# Substitutions in a nanobody against a bacterial cupin

The target is a bacterial cupin type-2 domain-containing protein, or possibly one domain of it: MDVTNYFPGDEMNLIDLGDGIKRKVTAYSDNLMCVEVHFEEGAVGALHSHPHEQITYILSGRFEFNIGGTKKILSAGDSTYKQPNIEHGAVCLEPGVLLDIFTPSRADFL

The starting binder is a nanobody (VHH) of 114 residues: QVQLQESGGGLVQAGGSLRLSCAASGSSISKDYVGWYRQAPGKQREFVAISWDDSTYYAGSVKGRFTISRDNAKNTVYLQMNSLEPEDTAVYYCNVARSDGDYWGQGTQVTVSA

This is the structural model for those sequences.
């Protein structure tokens, strides 16, 4: 299969998910995906779980994360790790952008 | 599933107070993120306040004037609004965010006259 190495940001779609959240897949393969998630103040990434491992890097803003029942307020430059199937969620305290990195890829985002 | 019904809106003079209620049915909301939002005519819906566990957070424009609270025994969330200003005029909605989707009430109108 051909491999795509370059994903110019202006060619990737920012999709409005509603309720103060927008999402843009920035790059991916079958096994790895990077996603920008844009949050307005008060917007909630609801508590959920999935089999994908996930790292979140905070590009901007301020968020309270709940990972496995443990809560922490984080801001730009901070990161989280989520094990497979761990319940997690977040609330946006100051508007900002998260980079979510998944392995394997979230096929449901494509 | 959960159904949400707001109440407590009305007409009030500037400087007055109102208490909004968001009654939930169908399932308990005691472990949910529960928020209040508002929408004025011709504007986008904006965040007002959110409660989760024993934590709360408020938009800057309402901090110090509005208080969100919960009564889990009644499966109800409240928004106490004090020192109301004409700019607070809007339809107020409560919201529960869950993994299977967001749930919204029908809204309650708050009108603050000068």
């Amino acid at each position: 299969m051909d491999v795509t190495n370059y994903f110019p940001g202006d060619e990737m779609n920012l999709i409005d998910l509603g309720d103060g959240i927008k999402r843009k897949v920035t790059a991916y393969s079958d096994n790895l995906m990077c996603v920008e998630v844009h949050f307005e103040e008060g917007a909630v990434g609801a508590l959920h779980s999935h089999p994908h491992e996930q790292i979140t890097y905070i590009l901007s803003g301020r968020f309270e994360f709940n990972i496995g029942g443990t809560k922490k307020i984080l801001s730009a430059g901070d990161s989280t790790y989520k094990q497979p199937n761990i319940e997690h969620g977040a609330v946006c305290l100051e508007p900002g952008v998260l980079l979510d990195i998944f392995t394997p890829s979230r096929a449901d985002f494509l | 599933q959960v159904q949400l019904q707001e109440s407590g809106g009305g007409l009030v003079q500037a400087g007055g107070s109102l208490r909004l209620s968001c009654a939930a049915s169908g399932s308990s909301i005691s472990k949910d993120y529960v928020g209040w939002y508002r929408q004025a005519p011709g504007k986008q819906r904006e965040f007002v306040a959110i409660s989760w566990d024993d934590s709360t957070y408020y938009a800057g424009s309402v901090k110090g004037r509005f208080t969100i609270s919960r009564d889990n025994a009644k499966n109800t969330v409240y928004l106490q609004m004090n020192s109301l200003e004409p700019e607070d005029t809007a339809v107020y909605y409560c919201n529960v965010a869950r993994s299977d989707g967001d749930y919204w009430g029908q809204g309650t109108q708050v009108t603050v006259s000068a």

Numbering runs sequentially along each chain and follows no antibody scheme. The site considered here lies mostly on the target's strands. These offer nonpolar side chains (Val44, Ile73, Ala90, Val91, Leu93), glycines (Gly42, Gly45, Gly89) and a polar group (Glu64, Asn66, Lys71). Target loops add Asp19, Glu41, Ala46, Leu47 and His48.

All structures and binding effects described here are computed, and none has been measured. Each variant is made from the running best and compared with it. At first that is the starting nanobody, which the prediction cannot place reliably on the target.

## A97E

A97E, in CDR3, is expected to reduce affinity. It replaces a methyl group with a longer, negatively charged side chain. Neither version has a dependable position on the target, so contacts cannot explain the result.

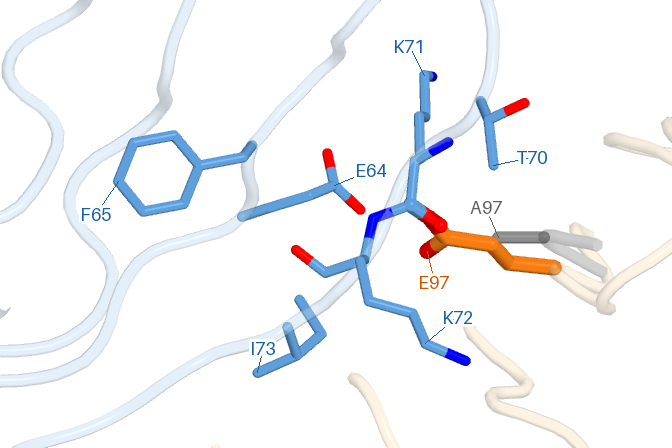
A97E near target Glu64, Lys71 and Ile73, with the old binder laid onto the new pose; the old side chain is gray, the new one orange and target residues blue. Here and below, any dashes link polar atoms that lie close in one sampled model; the discussion ignores those that don't recur across predictions.

## Y33D

Predicted affinity falls with Y33D in CDR1. Aspartate gives up tyrosine's broad aromatic surface and adds a charge that is costly to bury. Either could matter, but the binding geometry remains uncertain.

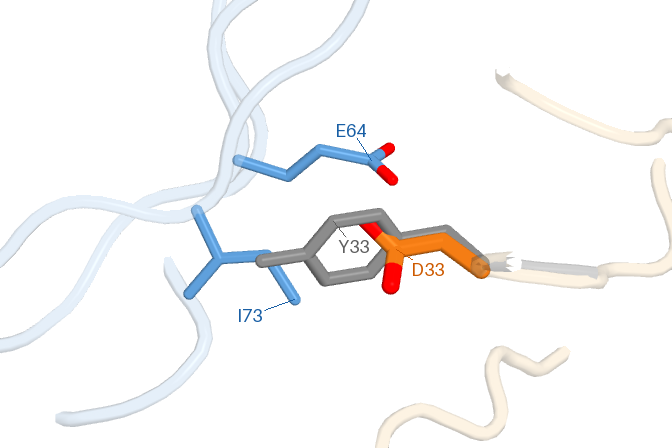
Y33D with target Glu64 and Ile73, the old binder superposed on the new pose.

## Y33W

Y33W is predicted to bind worse. Tryptophan keeps this CDR1 position aromatic, but enlarges the ring system and removes the hydroxyl. Aromatic character alone seems insufficient, although there is no trustworthy complex to show why.

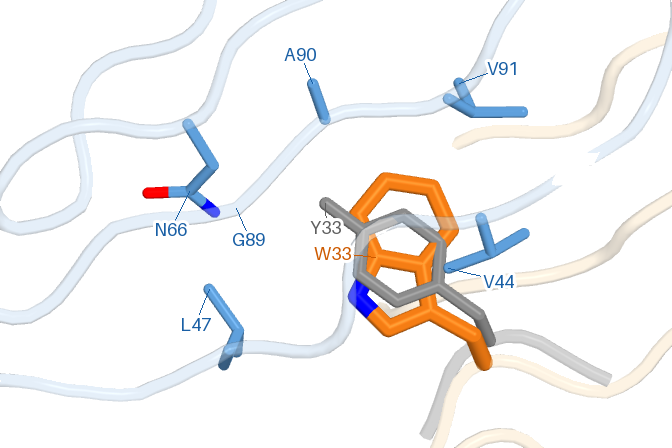
Y33W among target Val44, Leu47, Gly89, Ala90 and Val91.

## A97M

With A97M in CDR3, the nanobody comes out behind in the prediction, and its placement is still unresolved. Nonpolar methionine and charged glutamate both lose to alanine, which may mean that this position has little room.

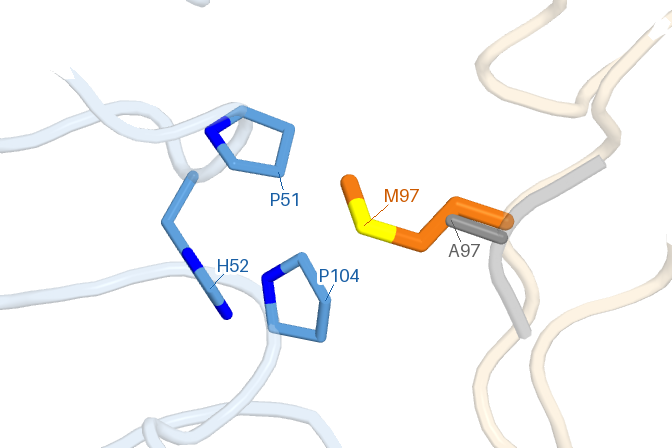
A97M near target Pro51, His52 and Pro104, with the old binder overlaid on the new pose.

## I50T

The CDR2 substitution I50T lowers predicted affinity. Threonine branches close to the backbone as isoleucine does, but is shorter and more polar. Lost hydrophobic surface is a possible cause, which the uncertain structures cannot confirm.

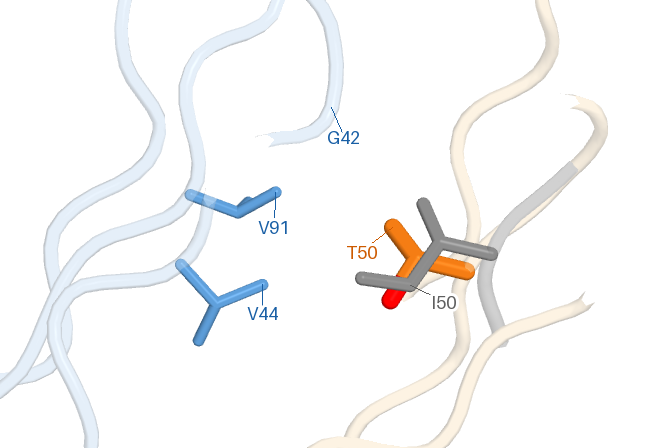
I50T beside target Gly42, Val44 and Val91.

## Y57S

Y57S, also in CDR2, is expected to weaken binding. Serine retains a hydroxyl but has neither the ring nor the reach of tyrosine. The nanobody's orientation is too doubtful to identify a lost contact.

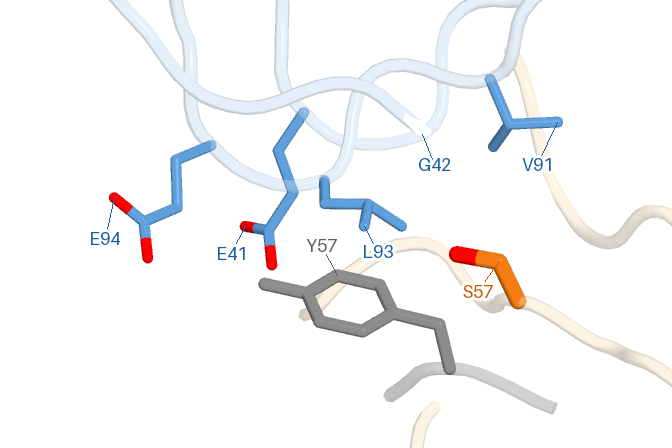
Y57S with target Glu41, Gly42, Val91, Leu93 and Glu94.

## I50F

I50F comes out behind in the prediction, again without a reliable binding geometry. This CDR2 side chain stays hydrophobic but becomes larger and flatter. Taken with I50T, the result suggests that isoleucine's size and shape suit the position.

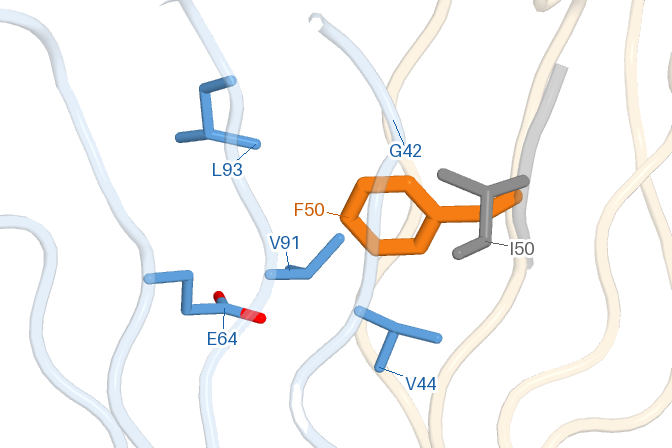
I50F near target Gly42, Val44, Glu64, Val91 and Leu93.

## S55L

Predicted affinity drops when S55L is made in CDR2. Leucine adds nonpolar bulk and removes a hydroxyl capable of hydrogen bonding. The complex is too poorly defined to tell which change matters.

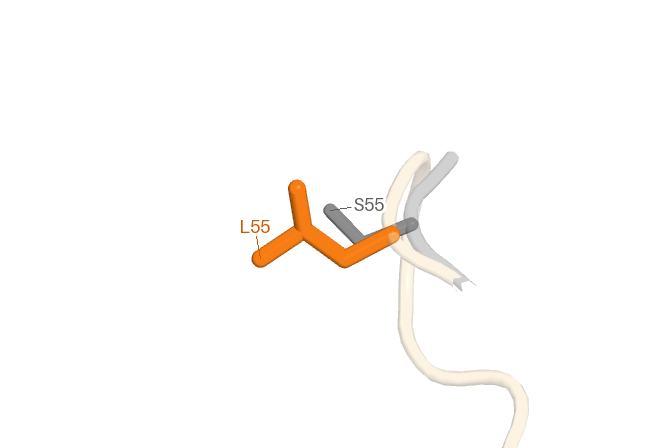
S55L with the old binder laid onto the new pose and no target residue close enough to draw.

## K31L

K31L, in CDR1, is predicted to bind worse. A flexible, positively charged side chain becomes a hydrophobic one, and no dependable contacts account for the loss. The starting nanobody is still the running best.

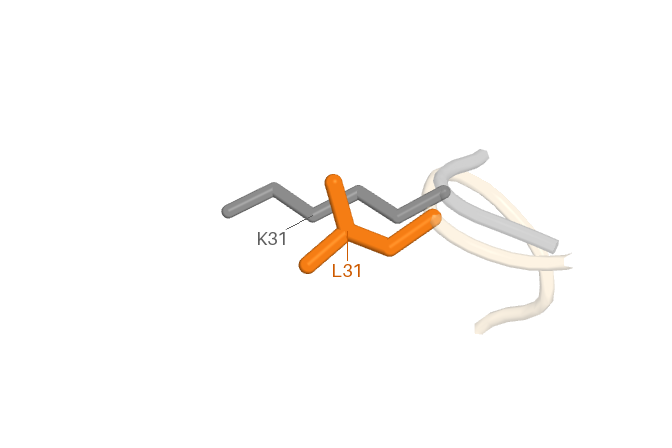
K31L, with no target residue near enough to be shown.

## D102N

D102N, in CDR3, is expected to enhance affinity greatly, and it becomes the running best. The nanobody now has a well-defined position in the model, with binder Asn102 resting against target Asp19 and hydrogen bonding to it.

Aspartate and asparagine are nearly the same size, so the likely explanation is chemical. An aspartate here would face another negative charge, whereas the neutral amide of asparagine can donate a hydrogen bond to a carboxylate. A small substitution can thus turn a probable repulsion into an attraction.

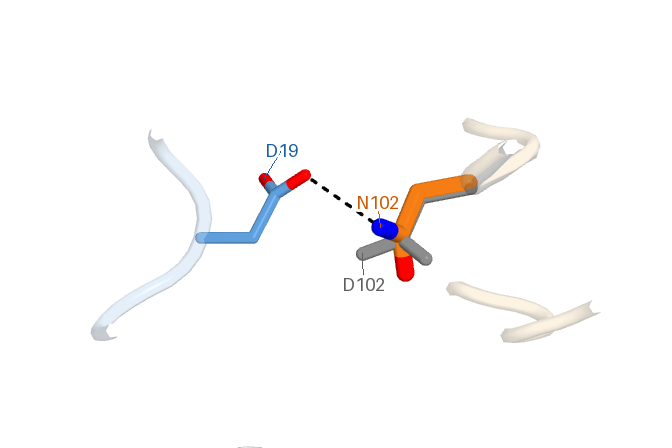
D102N beside target Asp19.

## W52E

The modelled interface improves with W52E in CDR2, which is carried forward alongside D102N. Binder Trp52 lay against target Glu64 and Val91 and hydrogen bonded to Glu64. Glu52 instead hydrogen bonds to target Asn66 and engages target Lys71 through a salt bridge and a backbone hydrogen bond.

Other contacts shift too. Binder Tyr33 gains contact with target Gly89, and framework Arg45 forms a salt bridge with target Asp19. Binder Ile50 moves from target Val91 to Gly42, while binder Tyr57 loses its hydrogen bond to the backbone of target Leu93. The gain could come from the new polar contacts or from removing a bulky ring, and this variant alone cannot separate the two.

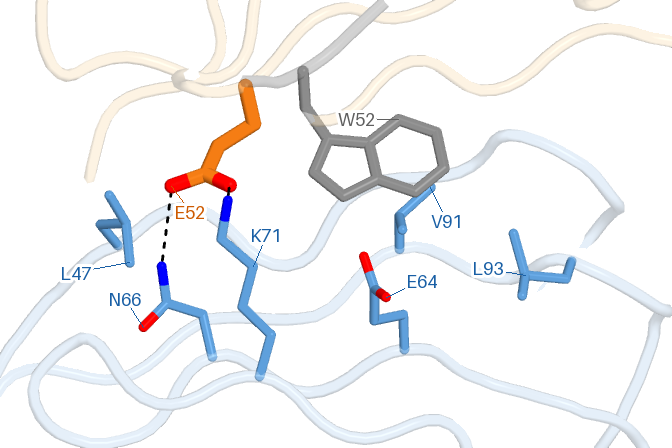
W52E among target Glu64, Asn66, Lys71 and Val91.

## Y57H

Predicted affinity rises with Y57H in CDR2, so the running best now carries W52E/Y57H/D102N. Like tyrosine, histidine hydrogen bonds to target Glu64 and lies against Glu64 and Leu93, but it gives up contact with target Val91. Binder Ile50 returns from Gly42 to that valine, and binder Asp53 gains a salt bridge with target Lys71. One apparent cost is that binder Glu52 now sits near the like charge of target Glu64.

A more compact ring may let the neighboring residues settle more favorably. Serine lost ground here in the starting nanobody, so shrinking the side chain is probably useful only while it can still reach its partners.

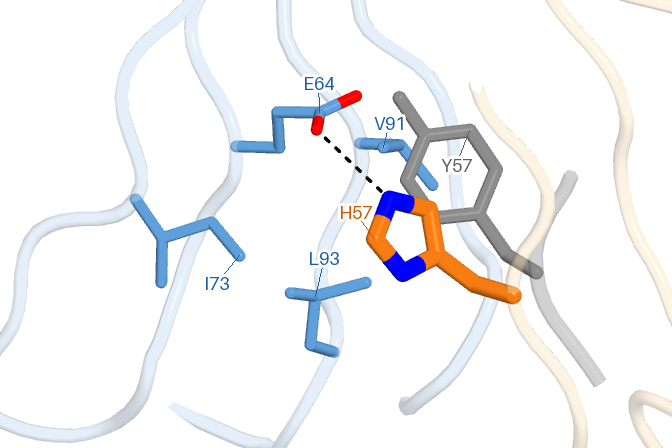
Y57H near target Glu64, Ile73, Val91 and Leu93.

## E52W

E52W restores the original CDR2 tryptophan and is predicted to bind worse, so Glu52 stays. The ring contacts target Glu64, Val91 and Leu93 and hydrogen bonds to Glu64, replacing the links to Asn66 and Lys71. Binder His57 also gains hydrogen bonds to target Glu41 and the Leu93 backbone.

However, binder Tyr33 loses its contacts with target Leu47 and Gly89 and its hydrogen bond to the backbone of target Ala90. Tryptophan appears to make its own contacts at the expense of the fit of CDR1.

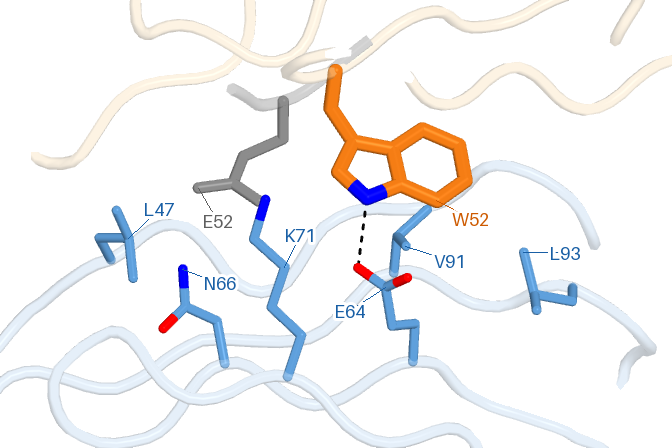
E52W with target Leu47, Glu64, Asn66, Lys71, Val91 and Leu93.

## S55T

The modelled interface deteriorates with S55T in CDR2, and serine is retained. Threonine preserves the hydrogen bonds to target Glu64 and Lys71 and still leans against Lys71, but binder Asp53 loses its salt bridge to that lysine. The added methyl group may disturb a closely fitted polar cluster.

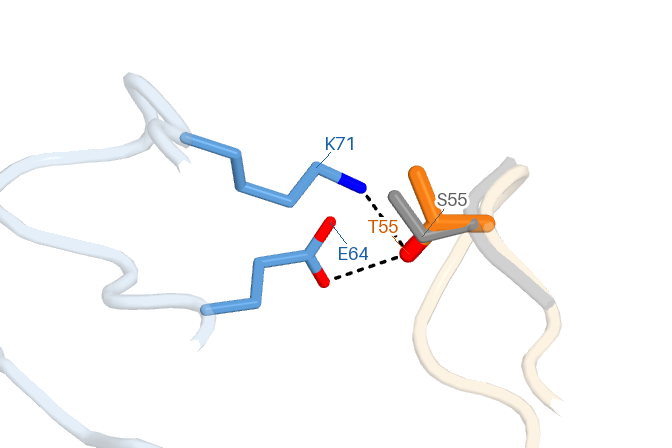
S55T beside target Glu64 and Lys71.

## S99V

S99V, in CDR3, leaves predicted affinity about the same and is not carried forward. Serine only grazes target Ala46, Leu47 and His48, whereas valine makes firmer contact with His48. That added contact brings no evident benefit, which suggests that this position is peripheral.

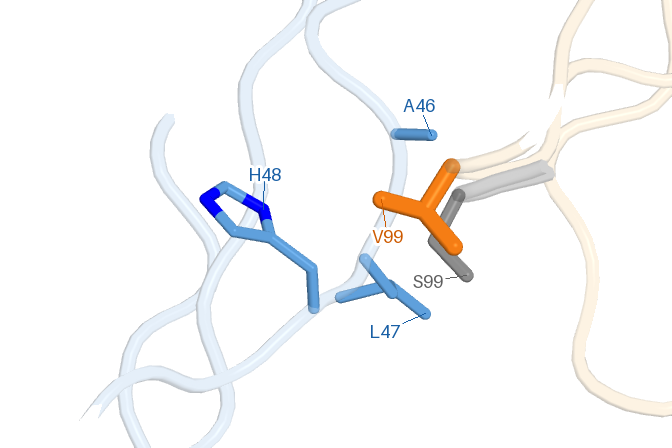
S99V near target Ala46, Leu47 and His48.

## E52V

E52V comes out roughly level in the prediction, and the running best keeps glutamate. Valine makes only glancing contact with target Glu64, Asn66 and Lys71. Glutamate's salt bridge and hydrogen bonds disappear, as does the hydrogen bond from binder Ser55 to Lys71, but the like-charge pairing with Glu64 is also relieved.

Glutamate's attractions may therefore roughly cancel its costs. Since valine does about as well, the earlier gain from W52E probably owes more to removing tryptophan than to adding a charge.

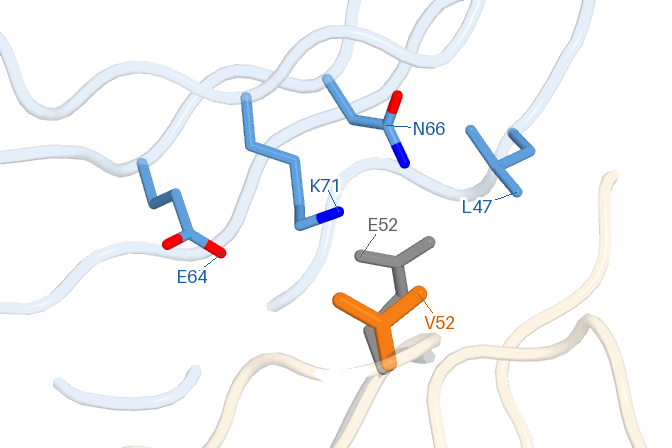
E52V among target Leu47, Glu64, Asn66 and Lys71.

## S55K

S55K, in CDR2, is expected to reduce affinity sharply and is not kept. The new lysine touches target Glu64 and Lys71 but makes neither of serine's hydrogen bonds. Binder Glu52 now presses against target Asn66 and Lys71, yet loses its salt bridge and backbone hydrogen bond to the latter.

A lysine might seem a natural partner for Glu64, but here it also brings a long, positive side chain next to Lys71. Leucine and threonine lose to serine as well, so limited room is a plausible shared cause, with charge repulsion perhaps adding to lysine's penalty.

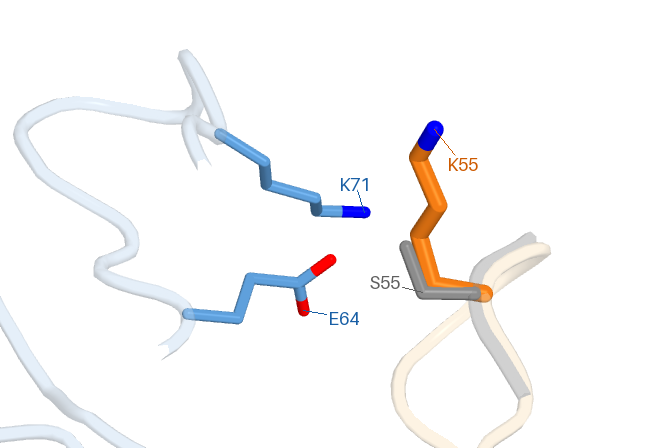
S55K beside target Glu64 and Lys71.

## The resulting design: W52E/Y57H/D102N

The overall best design carries W52E/Y57H/D102N. It has a confidently modelled interface and is predicted to bind far better than the starting nanobody.

Its sequence is: QVQLQESGGGLVQAGGSLRLSCAASGSSISKDYVGWYRQAPGKQREFVAISEDDSTHYAGSVKGRFTISRDNAKNTVYLQMNSLEPEDTAVYYCNVARSDGNYWGQGTQVTVSA

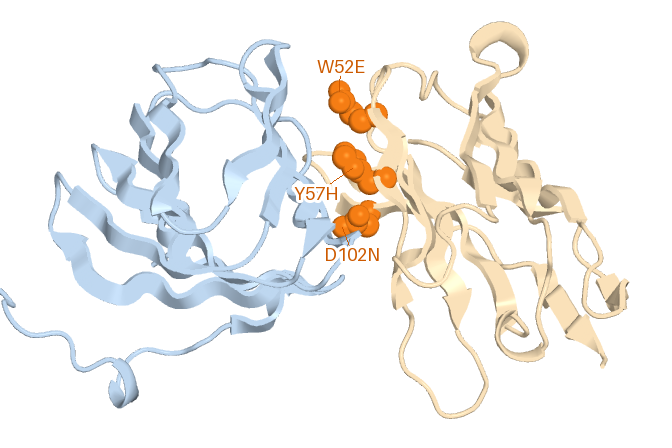
The whole final complex, with the target pale blue, the binder pale orange and the side chains changed by W52E/Y57H/D102N as orange spheres.

## What this target wants from a binder

Opposite target Asp19, the predictions strongly favor neutral asparagine over aspartate at binder position 102. Framework Trp104 also contacts and hydrogen bonds to Asp19.

Around target Glu64, Asn66 and Lys71, they favor a compact, largely polar CDR2. Binder Ser55 hydrogen bonds to both Glu64 and Lys71, while binder Glu52, Asp53 and Asp54 form salt bridges with Lys71. The charge at 52 appears optional, since valine fares similarly. At 57, histidine supplies a small ring that reaches target Glu64 and Leu93.

On the nonpolar part of the site, binder Tyr33 covers target Val44, Leu47, Gly89, Ala90 and Val91 and hydrogen bonds to the Ala90 backbone. Binder Ile50 meets Val91, and binder Ala97 meets Val44. These binder residues beat the alternatives tried, though only while the nanobody's placement was uncertain. Framework Tyr37 hydrogen bonds to the backbone of target Gly42 and framework Phe47 rests on target Glu41 and Gly42, but neither was varied.

The predictions argue against an acid at binder position 102, tryptophan at 52, and side chains larger than serine at 55, especially lysine. They favor side chains that complement the target while leaving their neighbors' contacts well seated.